The binder covered a largely helical, highly charged surface of the DNA-directed RNA polymerase subunit Rpo11 from Methanobrevibacter. This surface ran along a helix rich in lysines and acidic residues and extended onto a neighboring helix and adjacent loops. The binder was an antibody Fv, numbered here sequentially along each chain. All structures and binding outcomes described were computer predictions, not measurements.

Target sequence: MVDKMDIEVLTDKKLELEIVLHGEKHALCNALRKILMEDDDVQYAVYGIDHPLIGEPIMTIKTKQKKVARNSLKKAAETLKDQAEEFKSLVEQI

Starting design: VH: QVQLVQSGAEVKKPGASVKVSCKASGYTFTYSSMHWVRQAPGQGLEWMGYIDNDDGDTKYAQNFQDRVTMTRDTSISTAYMELSRLRSDDTAVYYCARELFPSSSKTFAYWGQGTTVTVSS VL: DIVMSQSPSSLSASVGDRVTITCKSSQSLYKSRSRSDRLAWYQQKPGKSPKLLIYWASYRYSGVPDRFSGSGSGTDFTLTISSLQPEDFATYYCQQGLGNPTFGQGTKLEIK

Backbone model:
Amino acid sequence: MVDKMDIEVLTDKKLELEIVLHGEKHALCNALRKILMEDDDVQYAVYGIDHPLIGEPIMTIKTKQKKVARNSLKKAAETLKDQAEEFKSLVEQI
Amino acid sequence: QVQLVQSGAEVKKPGASVKVSCKASGYTFTYSSMHWVRQAPGQGLEWMGYIDNDDGDTKYAQNFQDRVTMTRDTSISTAYMELSRLRSDDTAVYYCARELFPSSSKTFAYWGQGTTVTVSS
Amino acid sequence: DIVMSQSPSSLSASVGDRVTITCKSSQSLYKSRSRSDRLAWYQQKPGKSPKLLIYWASYRYSGVPDRFSGSGSGTDFTLTISSLQPEDFATYYCQQGLGNPTFGQGTKLEIK
């Protein structure tokens, strides 16, 4: 059974968002980190999991001056959706 | 599934203003930006600016900085572009466009049908 | 702003021909953080909105026929149509997405 994902906010500042992705591990976090690093508004995006069995990922997003970190996460979520649709289309070509 | 539907054609006199709307569907409107691009008759494409649909932040091309205003109404998933002090050389088709991937690339995969604005005396 | 120059401004070709269109930017479009050249190609038919063909210099957008391909890097880019079809009559634009978007002046392709 796949755990239901939940997002817990640890830090919520204009330029800095720190979240816990409950029920997730490296797969989603790596995909999101890659997308966030493509965003010119993002200074950096990192995540870590402190325990391989019971730890949950903590992701930190820092944006450039005047850019909202939550906005970059929202855009990353929509981008992930669009990339999944593109992948689905490519699979139909196999 | 992403669809951008623009308001209808407009005829204006020099000195007037025009406001073009662009209604979005098929995605989460506030998770993206809306860009505006125009094309004068027989001419190429000219980027005008964008609005971030979440916080309303804007960036305008230098040529339009003092005459263009971009806004949005998140309750109806609609972006607007207003161009003031119209001149005859503002006669063009005005497009709204969304990026292929909101987080990256300023590459426009989704376009409205275009709104023809004619400026004549 | 980054200036985009297309060549040729127009051309005529026959169905089945291999067609190439070039685009040159005033500065490199390479974005090191993402290791990609931020160059797109669009097709536009009269009375219609532009249609995305190629993004990031060489990636074909979903639904675009495989006769369309993009190549090049840095400042020099090429759109190739390997076997021209009657429906390919259109104007083609390159566009850079590294800075504020700017477009080439367009290439009008007429089929003999």
């Amino acid at each position: 059974m796949v755990d239901k994902m939940d997002i817990e906010v640890l830090t919520d500042k204009k330029l800095e968002l720190e979240i816990v992705l409950h029920g997730e591990k490296h797969a989603l976090c790596n995909a999101l980190r890659k997308i966030l690093m493509e965003d010119d508004d993002v200074q950096y995006a990192v995540y870590g999991i402190d325990h391989p069995l019971i730890g949950e990922p903590i992701m930190t997003i820092k944006t450039k001056q005047k850019k909202v970190a939550r906005n970059s996460l929202k855009k990353a979520a929509e981008t992930l959706k669009d990339q999944a649709e593109e992948f689905k289309s490519l699979v139909e070509q196999i | 599934q992403v669809q951008l539907v623009q308001s209808g054609a407009e005829v204006k006199k020099p000195g007037a203003s025009v406001k073009v709307s662009c209604k979005a569907s098929g995605y989460t409107f506030t998770y993206s930006s809306m860009h505006w691009v125009r094309q004068a008759p027989g001419q190429g494409l000219e980027w005008m600016g964008y609005i971030d649909n979440d916080d309303g932040d804007t960036k305008y091309a230098q040529n339009f900085q003092d005459r263009v205003t971009m806004t949005r109404d998140t309750s109806i998933s609609t972006a607007y572009m207003e161009l003031s002090r119209l001149r005859s050389d503002d006669t063009a088709v005005y497009y709204c466009a969304r990026e292929l991937f909101p987080s990256s690339s300023k590459t426009f995969a989704y376009w409205g049908q275009g709104t023809t604005v004619t400026v004549s005396s | 702003d980054i200036v985009m120059s297309q060549s040729p401004s127009s051309l005529s070709a026959s169905v089945g021909d291999r067609v190439t269109i070039t685009c040159k930017s005033s500065q490199s479009l390479y974005k090191s953080r993402s290791r990609s050249d931020r160059l797109a190609w669009y097709q536009q038919k009269p009375g219609k909105s532009p249609k995305l063909l190629i993004y990031w210099a060489s990636y074909r957008y979903s639904g675009v026929p495989d006769r369309f391909s993009g190549s090049g890097s840095g400042t020099d880019f090429t759109l190739t149509i390997s076997s021209l079809q009657p429906e390919d009559f259109a104007t083609y634009y390159c566009q850079q997405g590294l800075g504020n978007p700017t477009f080439g002046q367009g290439t009008k392709l007429e089929i003999k």

The first variant carried light-chain Tyr55Val, at a framework position where the tyrosine only grazed target Glu86. It was a far poorer predicted binder than the starting design and could not be placed reliably on the target. So slight a contact did not explain the loss, although the ring may have supported the neighboring binding loops.

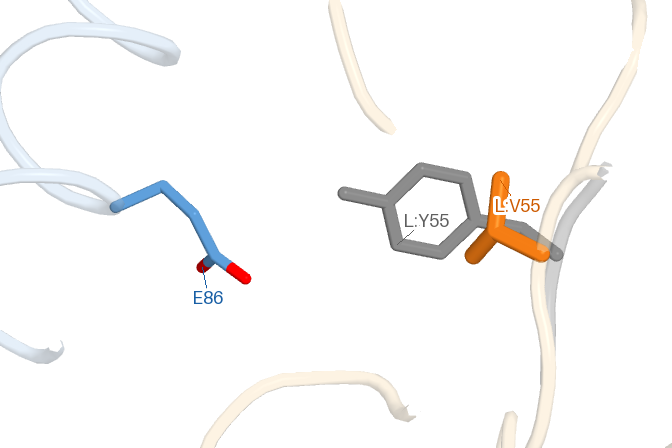
Light-chain Tyr55Val is overlaid on the earlier pose near target Glu86, with the old side chain gray, the new one orange and the target blue. Dashes in these pictures mark polar contacts in a single prediction; the text follows the consensus of the predictions, so the two can differ.

The second variant combined heavy-chain Gly26Asp and Arg98Tyr with light-chain Ser34Asp. The arginine had formed salt bridges with target Glu78 and Asp82, while the glycine brushed target Lys81 and the serine brushed target Glu38. The calculation strongly disfavored this combination and gave no dependable arrangement of the complex. Removing a positive charge and adding negative ones near acidic residues was a plausible cause, but no single mutation could be blamed.

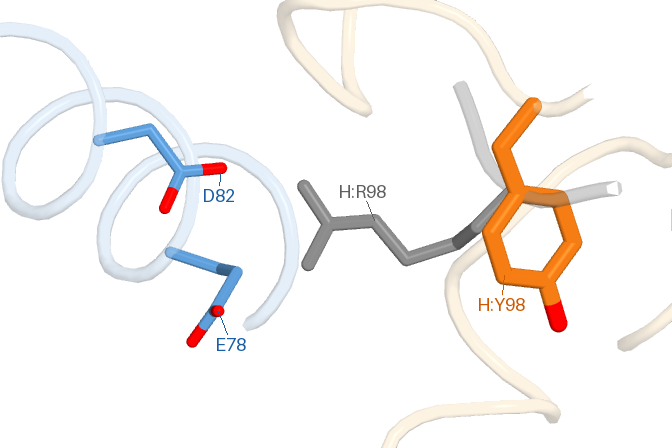
Heavy-chain Arg98Tyr is shown with target Glu78 and Asp82.

Next came heavy-chain Tyr31Phe, Pro102Ser and Ser103Tyr. The tyrosine had rested against target Lys74, Ala77 and Glu78, and the proline against target Lys75, Glu78 and Thr79. The serine had hydrogen-bonded to target Thr79 and to the target backbone at Asp39, Lys75 and Ala76. Together the mutations were predicted to weaken binding greatly, and the binder's position became uncertain. A tyrosine may have been too large for the serine's niche, and losing the proline may have loosened the loop.

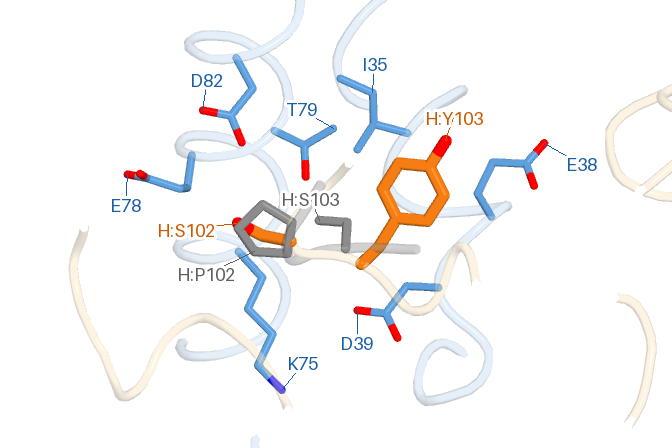
Heavy-chain Ser103Tyr and Pro102Ser are shown among target residues including Asp39, Lys75, Glu78 and Thr79.

Heavy-chain Phe101Val changed a single residue of CDR-H3, whose ring had lain across target Thr79, Asp82 and Gln83. It was predicted to be very harmful, and no trustworthy contacts could be assigned. Valine is hydrophobic but short and branched, so it probably could not cover the same stretch of helix.

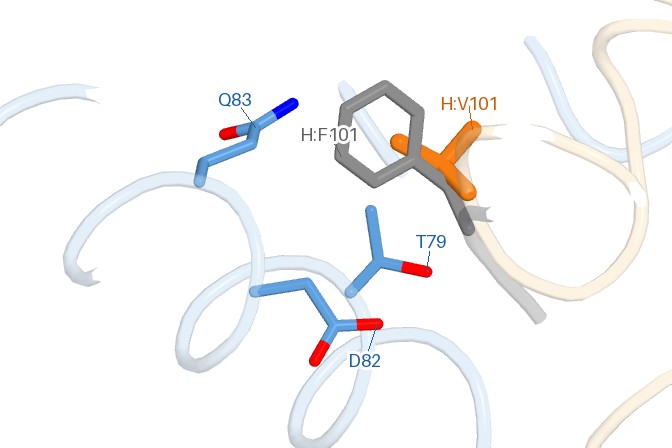
Heavy-chain Phe101Val is shown with target Thr79, Asp82 and Gln83.

Heavy-chain Phe101Ser offered a hydroxyl group to the polar target residues beneath that same ring. This variant was also a much poorer predicted binder, with no reliable placement. Since neither a small nonpolar nor a small polar side chain could stand in, the ring's broad surface seemed to matter. Even polar residues expose carbon atoms against which a ring can pack.

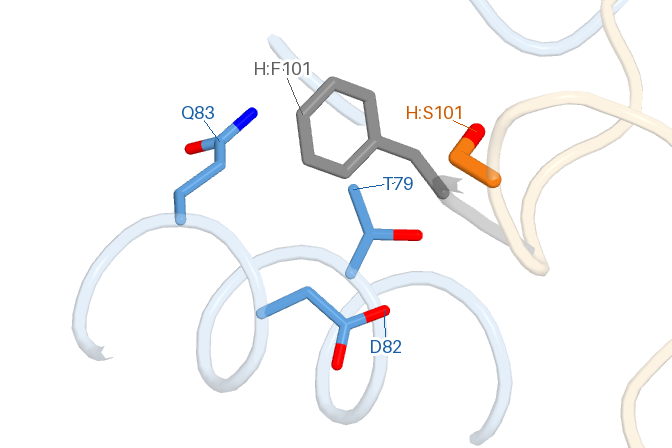
Heavy-chain Phe101Ser is shown with target Thr79, Asp82 and Gln83.

Light-chain Lys31Asp reversed a charge in CDR-L1, where the lysine had formed a salt bridge with target Asp40 and a hydrogen bond to the backbone of target Glu38. The mutation was predicted to weaken binding. The aspartate made no lasting contact, probably because the acidic target loop repelled it. Contacts also shifted elsewhere: heavy-chain Asp57 and Arg98 lost their salt bridges, while heavy-chain Tyr50 gained a hydrogen bond to target Lys67.

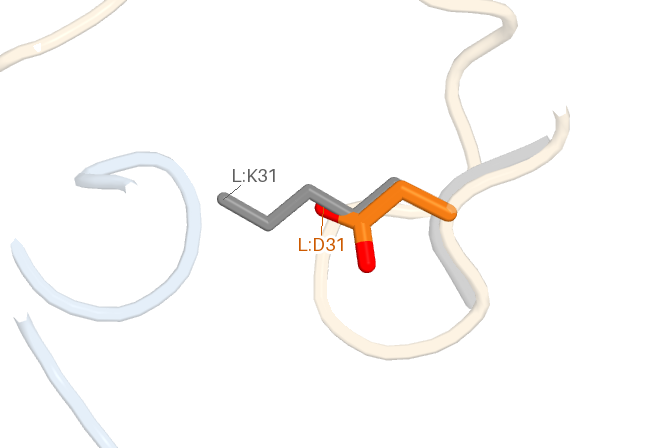
Light-chain Lys31Asp is shown with the old binder overlaid on the new pose and no target residue near enough to draw.

Another variant joined heavy-chain Tyr31Pro to light-chain Arg38Tyr and Tyr61Phe. The heavy-chain tyrosine had lain on the long helix, the arginine had paired with target Glu38, and the light-chain tyrosine had just reached target Glu86. The calculation disfavored the set, leaving the starting design as the best so far. The proline packed against target Lys74, Lys75 and Glu78 and the phenylalanine against target Glu86, but the new tyrosine found no stable partner. Lost salt bridges to target Glu38, Lys75 and Glu78 may have outweighed the new packing.

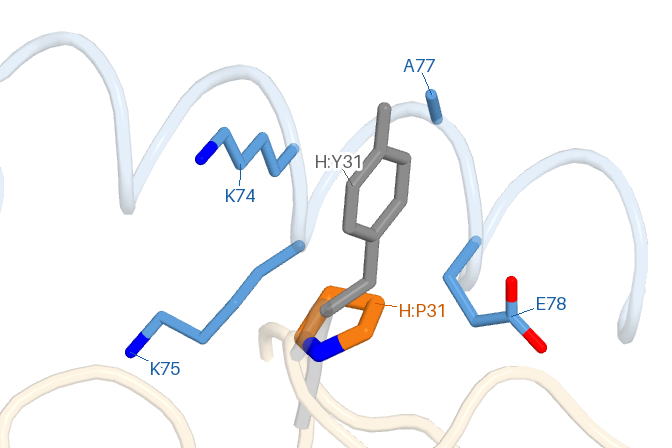
Heavy-chain Tyr31Pro is shown with target Lys74, Lys75, Ala77 and Glu78.

Heavy-chain Asp55Ile replaced a CDR-H2 residue that had made only glancing contact with target Val68. It was predicted to strengthen binding, and the variant became the best design so far. The isoleucine packed against that valine, which probably suited a hydrocarbon neighbor better than a carboxylate. The gain came even though heavy-chain Asp57 lost its salt bridge with target Lys67.

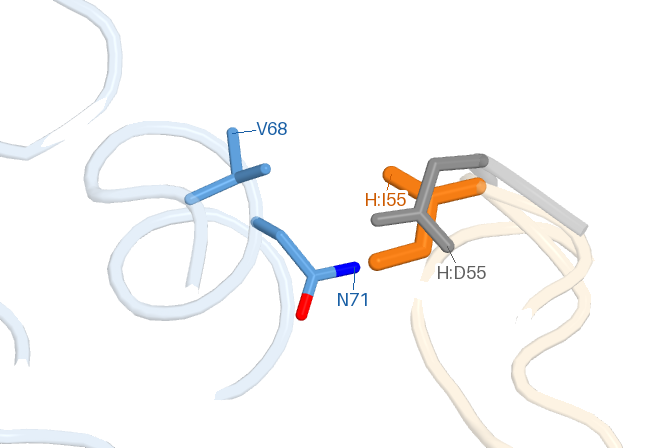
Heavy-chain Asp55Ile is shown with target Val68 and Asn71.

With the isoleucine retained, heavy-chain Ser103Tyr was combined with light-chain Lys31Ser and Arg33Gly. The serine had hydrogen-bonded around target Thr79, the lysine had paired with target Asp40, and the arginine had bonded to the target backbone at Met37 and Val42. Predicted binding weakened sharply, and no credible complex emerged. Both variants containing Ser103Tyr thus fared badly, consistent with crowding, although neither tested it alone.

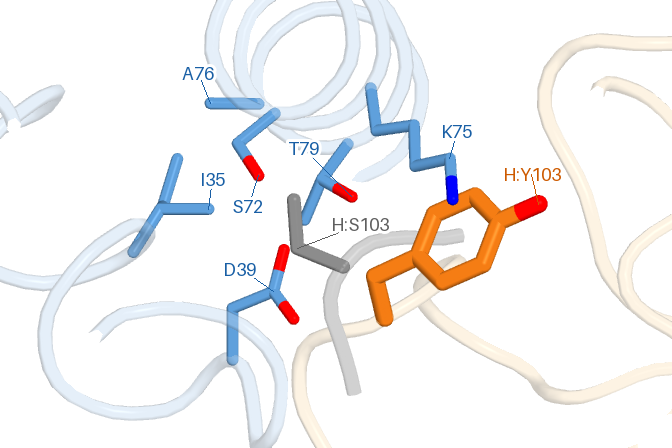
Heavy-chain Ser103Tyr is shown with target Ile35, Asp39, Ser72, Lys75, Ala76 and Thr79.

The next variant carried heavy-chain Tyr31Gly and Ala109Gly with light-chain Arg33Lys. The tyrosine had touched target Lys74, Ala77 and Glu78, whereas the alanine had no persistent contact. The arginine, besides making its backbone bonds, had leaned on target Met37 near the like charge of target Lys64. This was a better predicted binder and became the best design so far, with all three mutations carried forward.

The new lysine packed against target Glu38 and hydrogen-bonded to the target backbone at Asp39 and Val42, still close to Lys64. Heavy-chain Gly31 only skimmed the helix, and Gly109 remained without a steady partner. Elsewhere, heavy-chain Leu100 and the backbone of Phe101 gained contacts with target Asp82, and light-chain Ser34 settled against target Glu38. Smaller side chains may have let the loops seat more closely, but the credit could not be divided.

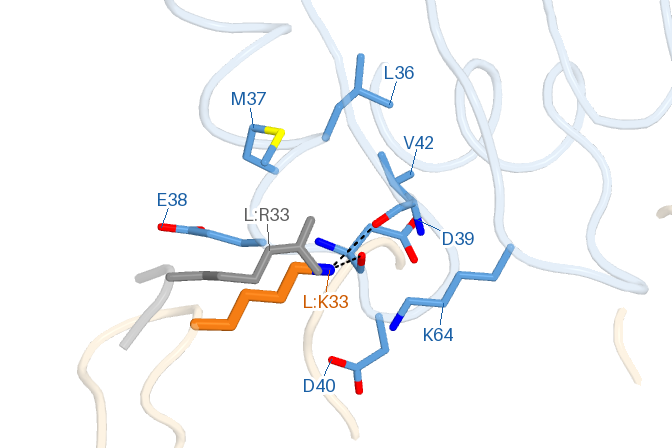
Light-chain Arg33Lys is shown among target residues including Met37, Glu38, Asp39, Val42 and Lys64.

Heavy-chain Thr30Trp, Asp52Leu and Phe101Gln were then made together. The threonine had brushed target Asn71 and Lys74, and the aspartate had hydrogen-bonded to target Asn71 and paired with target Lys75. The phenylalanine's packing by now extended to target Glu86. The variant was strongly disfavored by the calculation, which left its placement unresolved. Loss of the ring fitted the earlier single mutations, though the other changes could also have contributed.

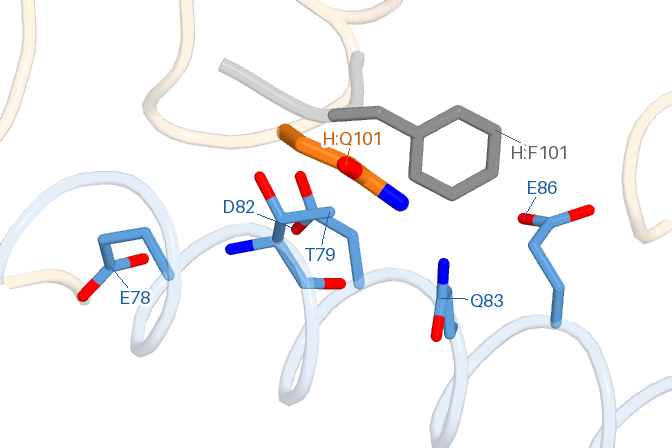
Heavy-chain Phe101Gln is overlaid on the earlier pose with target Glu78, Thr79, Asp82, Gln83 and Glu86.

Heavy-chain Pro102Asn altered only the proline that sat against target Lys75, Glu78 and Thr79. The result was a far poorer predicted binder, whose contacts could not be read with confidence. Proline restricts the backbone as well as offering a compact nonpolar surface, so it may have held CDR-H3 in a shape that matched the helix.

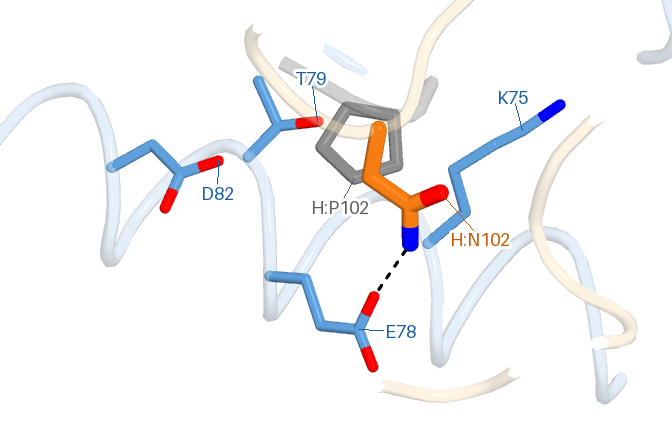
Heavy-chain Pro102Asn is shown with target Lys75, Glu78, Thr79 and Asp82.

Heavy-chain Gly31Glu and Ser32Gln were tried with light-chain Ser34Arg. Both heavy-chain residues had lightly touched the helix around target Lys75, and the light-chain serine had rested on target Glu38. These mutations were predicted to be very harmful, and no reliable complex was found. Each enlarged a small residue close to the target, so crowding may have overridden any attraction between the new charges and their neighbors.

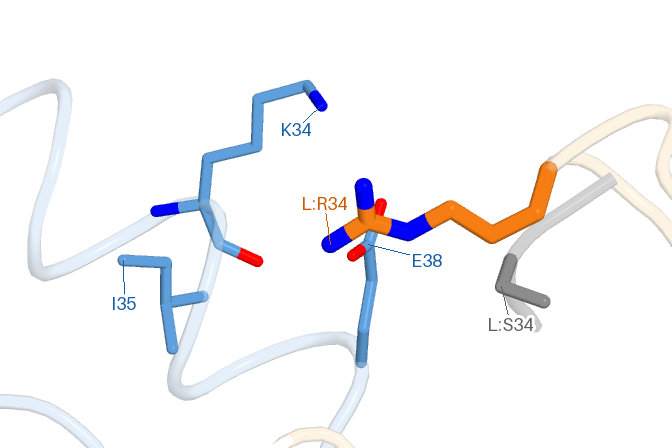
Light-chain Ser34Arg is overlaid on the earlier pose with target Lys34, Ile35 and Glu38.

A further variant combined heavy-chain Asp52Gln and Tyr110His with the light-chain reversion Lys33Arg. The aspartate had engaged target Asn71 and Lys75, the tyrosine had grazed target Asp82, and the lysine had contacted target Glu38, Asp39 and Val42. Binding was predicted to weaken. Glutamine kept the hydrogen bond to target Asn71 but lost the salt bridge, histidine made no steady contact, and arginine returned to target Met37 and Val42. The missing charge pair was one possible cause among several.

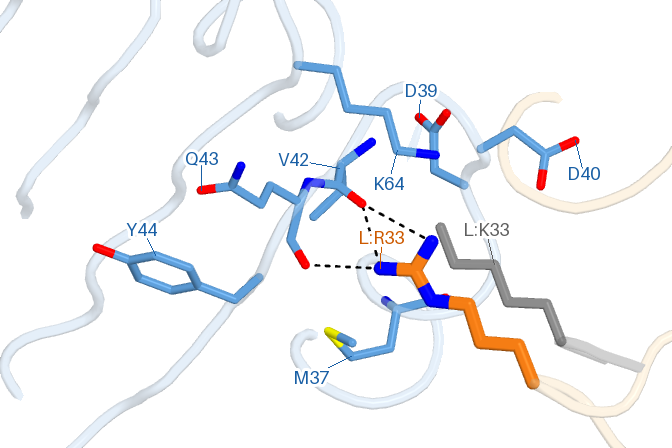
Light-chain Lys33Arg is shown among target residues including Met37, Asp39, Val42 and Lys64.

Heavy-chain Asp52Ser changed that same partner of target Asn71 and Lys75 on its own. The calculation disfavored it relative to the best design so far. Serine scarcely reached target Asn71 and formed no salt bridge, and heavy-chain Leu100 and Phe101 lost some of their contacts. Together with the glutamine variant, this suggested that polarity alone was insufficient and that a negative charge was useful here.

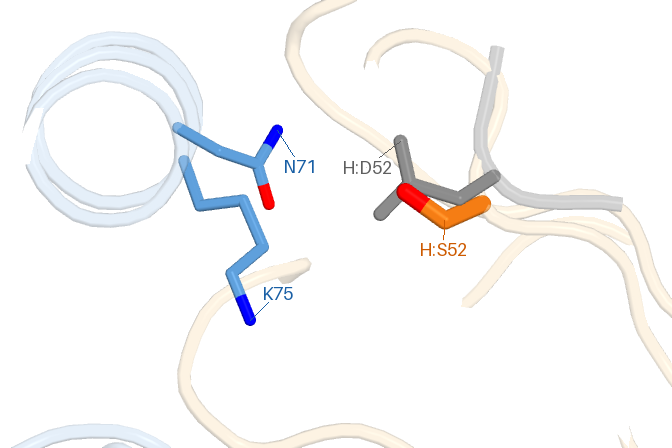
Heavy-chain Asp52Ser is shown with target Asn71 and Lys75.

The best design overall carried heavy-chain Tyr31Gly, Asp55Ile and Ala109Gly with light-chain Arg33Lys. It was a far better predicted binder than the starting design, and its interface was modelled with confidence.

Final design: VH: QVQLVQSGAEVKKPGASVKVSCKASGYTFTGSSMHWVRQAPGQGLEWMGYIDNDIGDTKYAQNFQDRVTMTRDTSISTAYMELSRLRSDDTAVYYCARELFPSSSKTFGYWGQGTTVTVSS VL: DIVMSQSPSSLSASVGDRVTITCKSSQSLYKSKSRSDRLAWYQQKPGKSPKLLIYWASYRYSGVPDRFSGSGSGTDFTLTISSLQPEDFATYYCQQGLGNPTFGQGTKLEIK

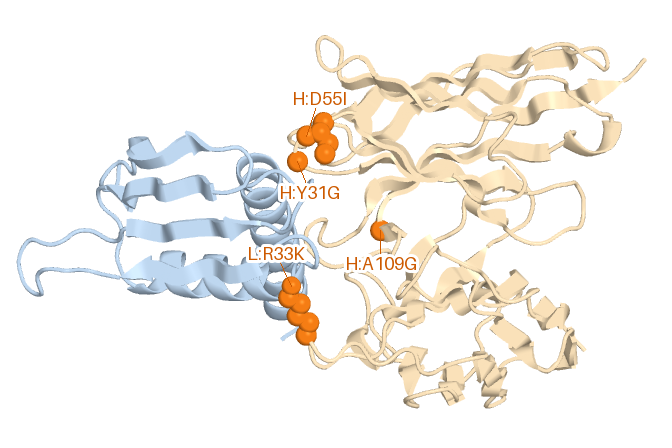
The final complex is shown with the target pale blue, the binder pale orange and the side chains that differ from the start as orange spheres.

Against this target, the predictions favored a CDR-H3 fitted closely to the helix around target Thr79, with an aromatic ring at heavy-chain position 101, proline at 102 and, less certainly, a small hydrogen-bonding residue at 103. Around this core they favored complementary charges: heavy-chain Asp52 opposite target Lys75, and light-chain Lys31 opposite target Asp40. The best design also paired heavy-chain Asp54 with target Lys74 and heavy-chain Arg98 with target Glu78 and Asp82, although neither was tested alone.

At the edge of the site, the predictions favored a hydrophobic side chain at heavy-chain position 55 to meet target Val68. Glycines at heavy-chain positions 31 and 109 and lysine at light-chain position 33 were favored as a group. The changes they argued against were shrinking heavy-chain Phe101 or light-chain Tyr55, replacing heavy-chain Pro102, neutralizing heavy-chain Asp52, facing the acidic target loop with a carboxylate and, probably, putting bulky side chains where small ones lay close to the target.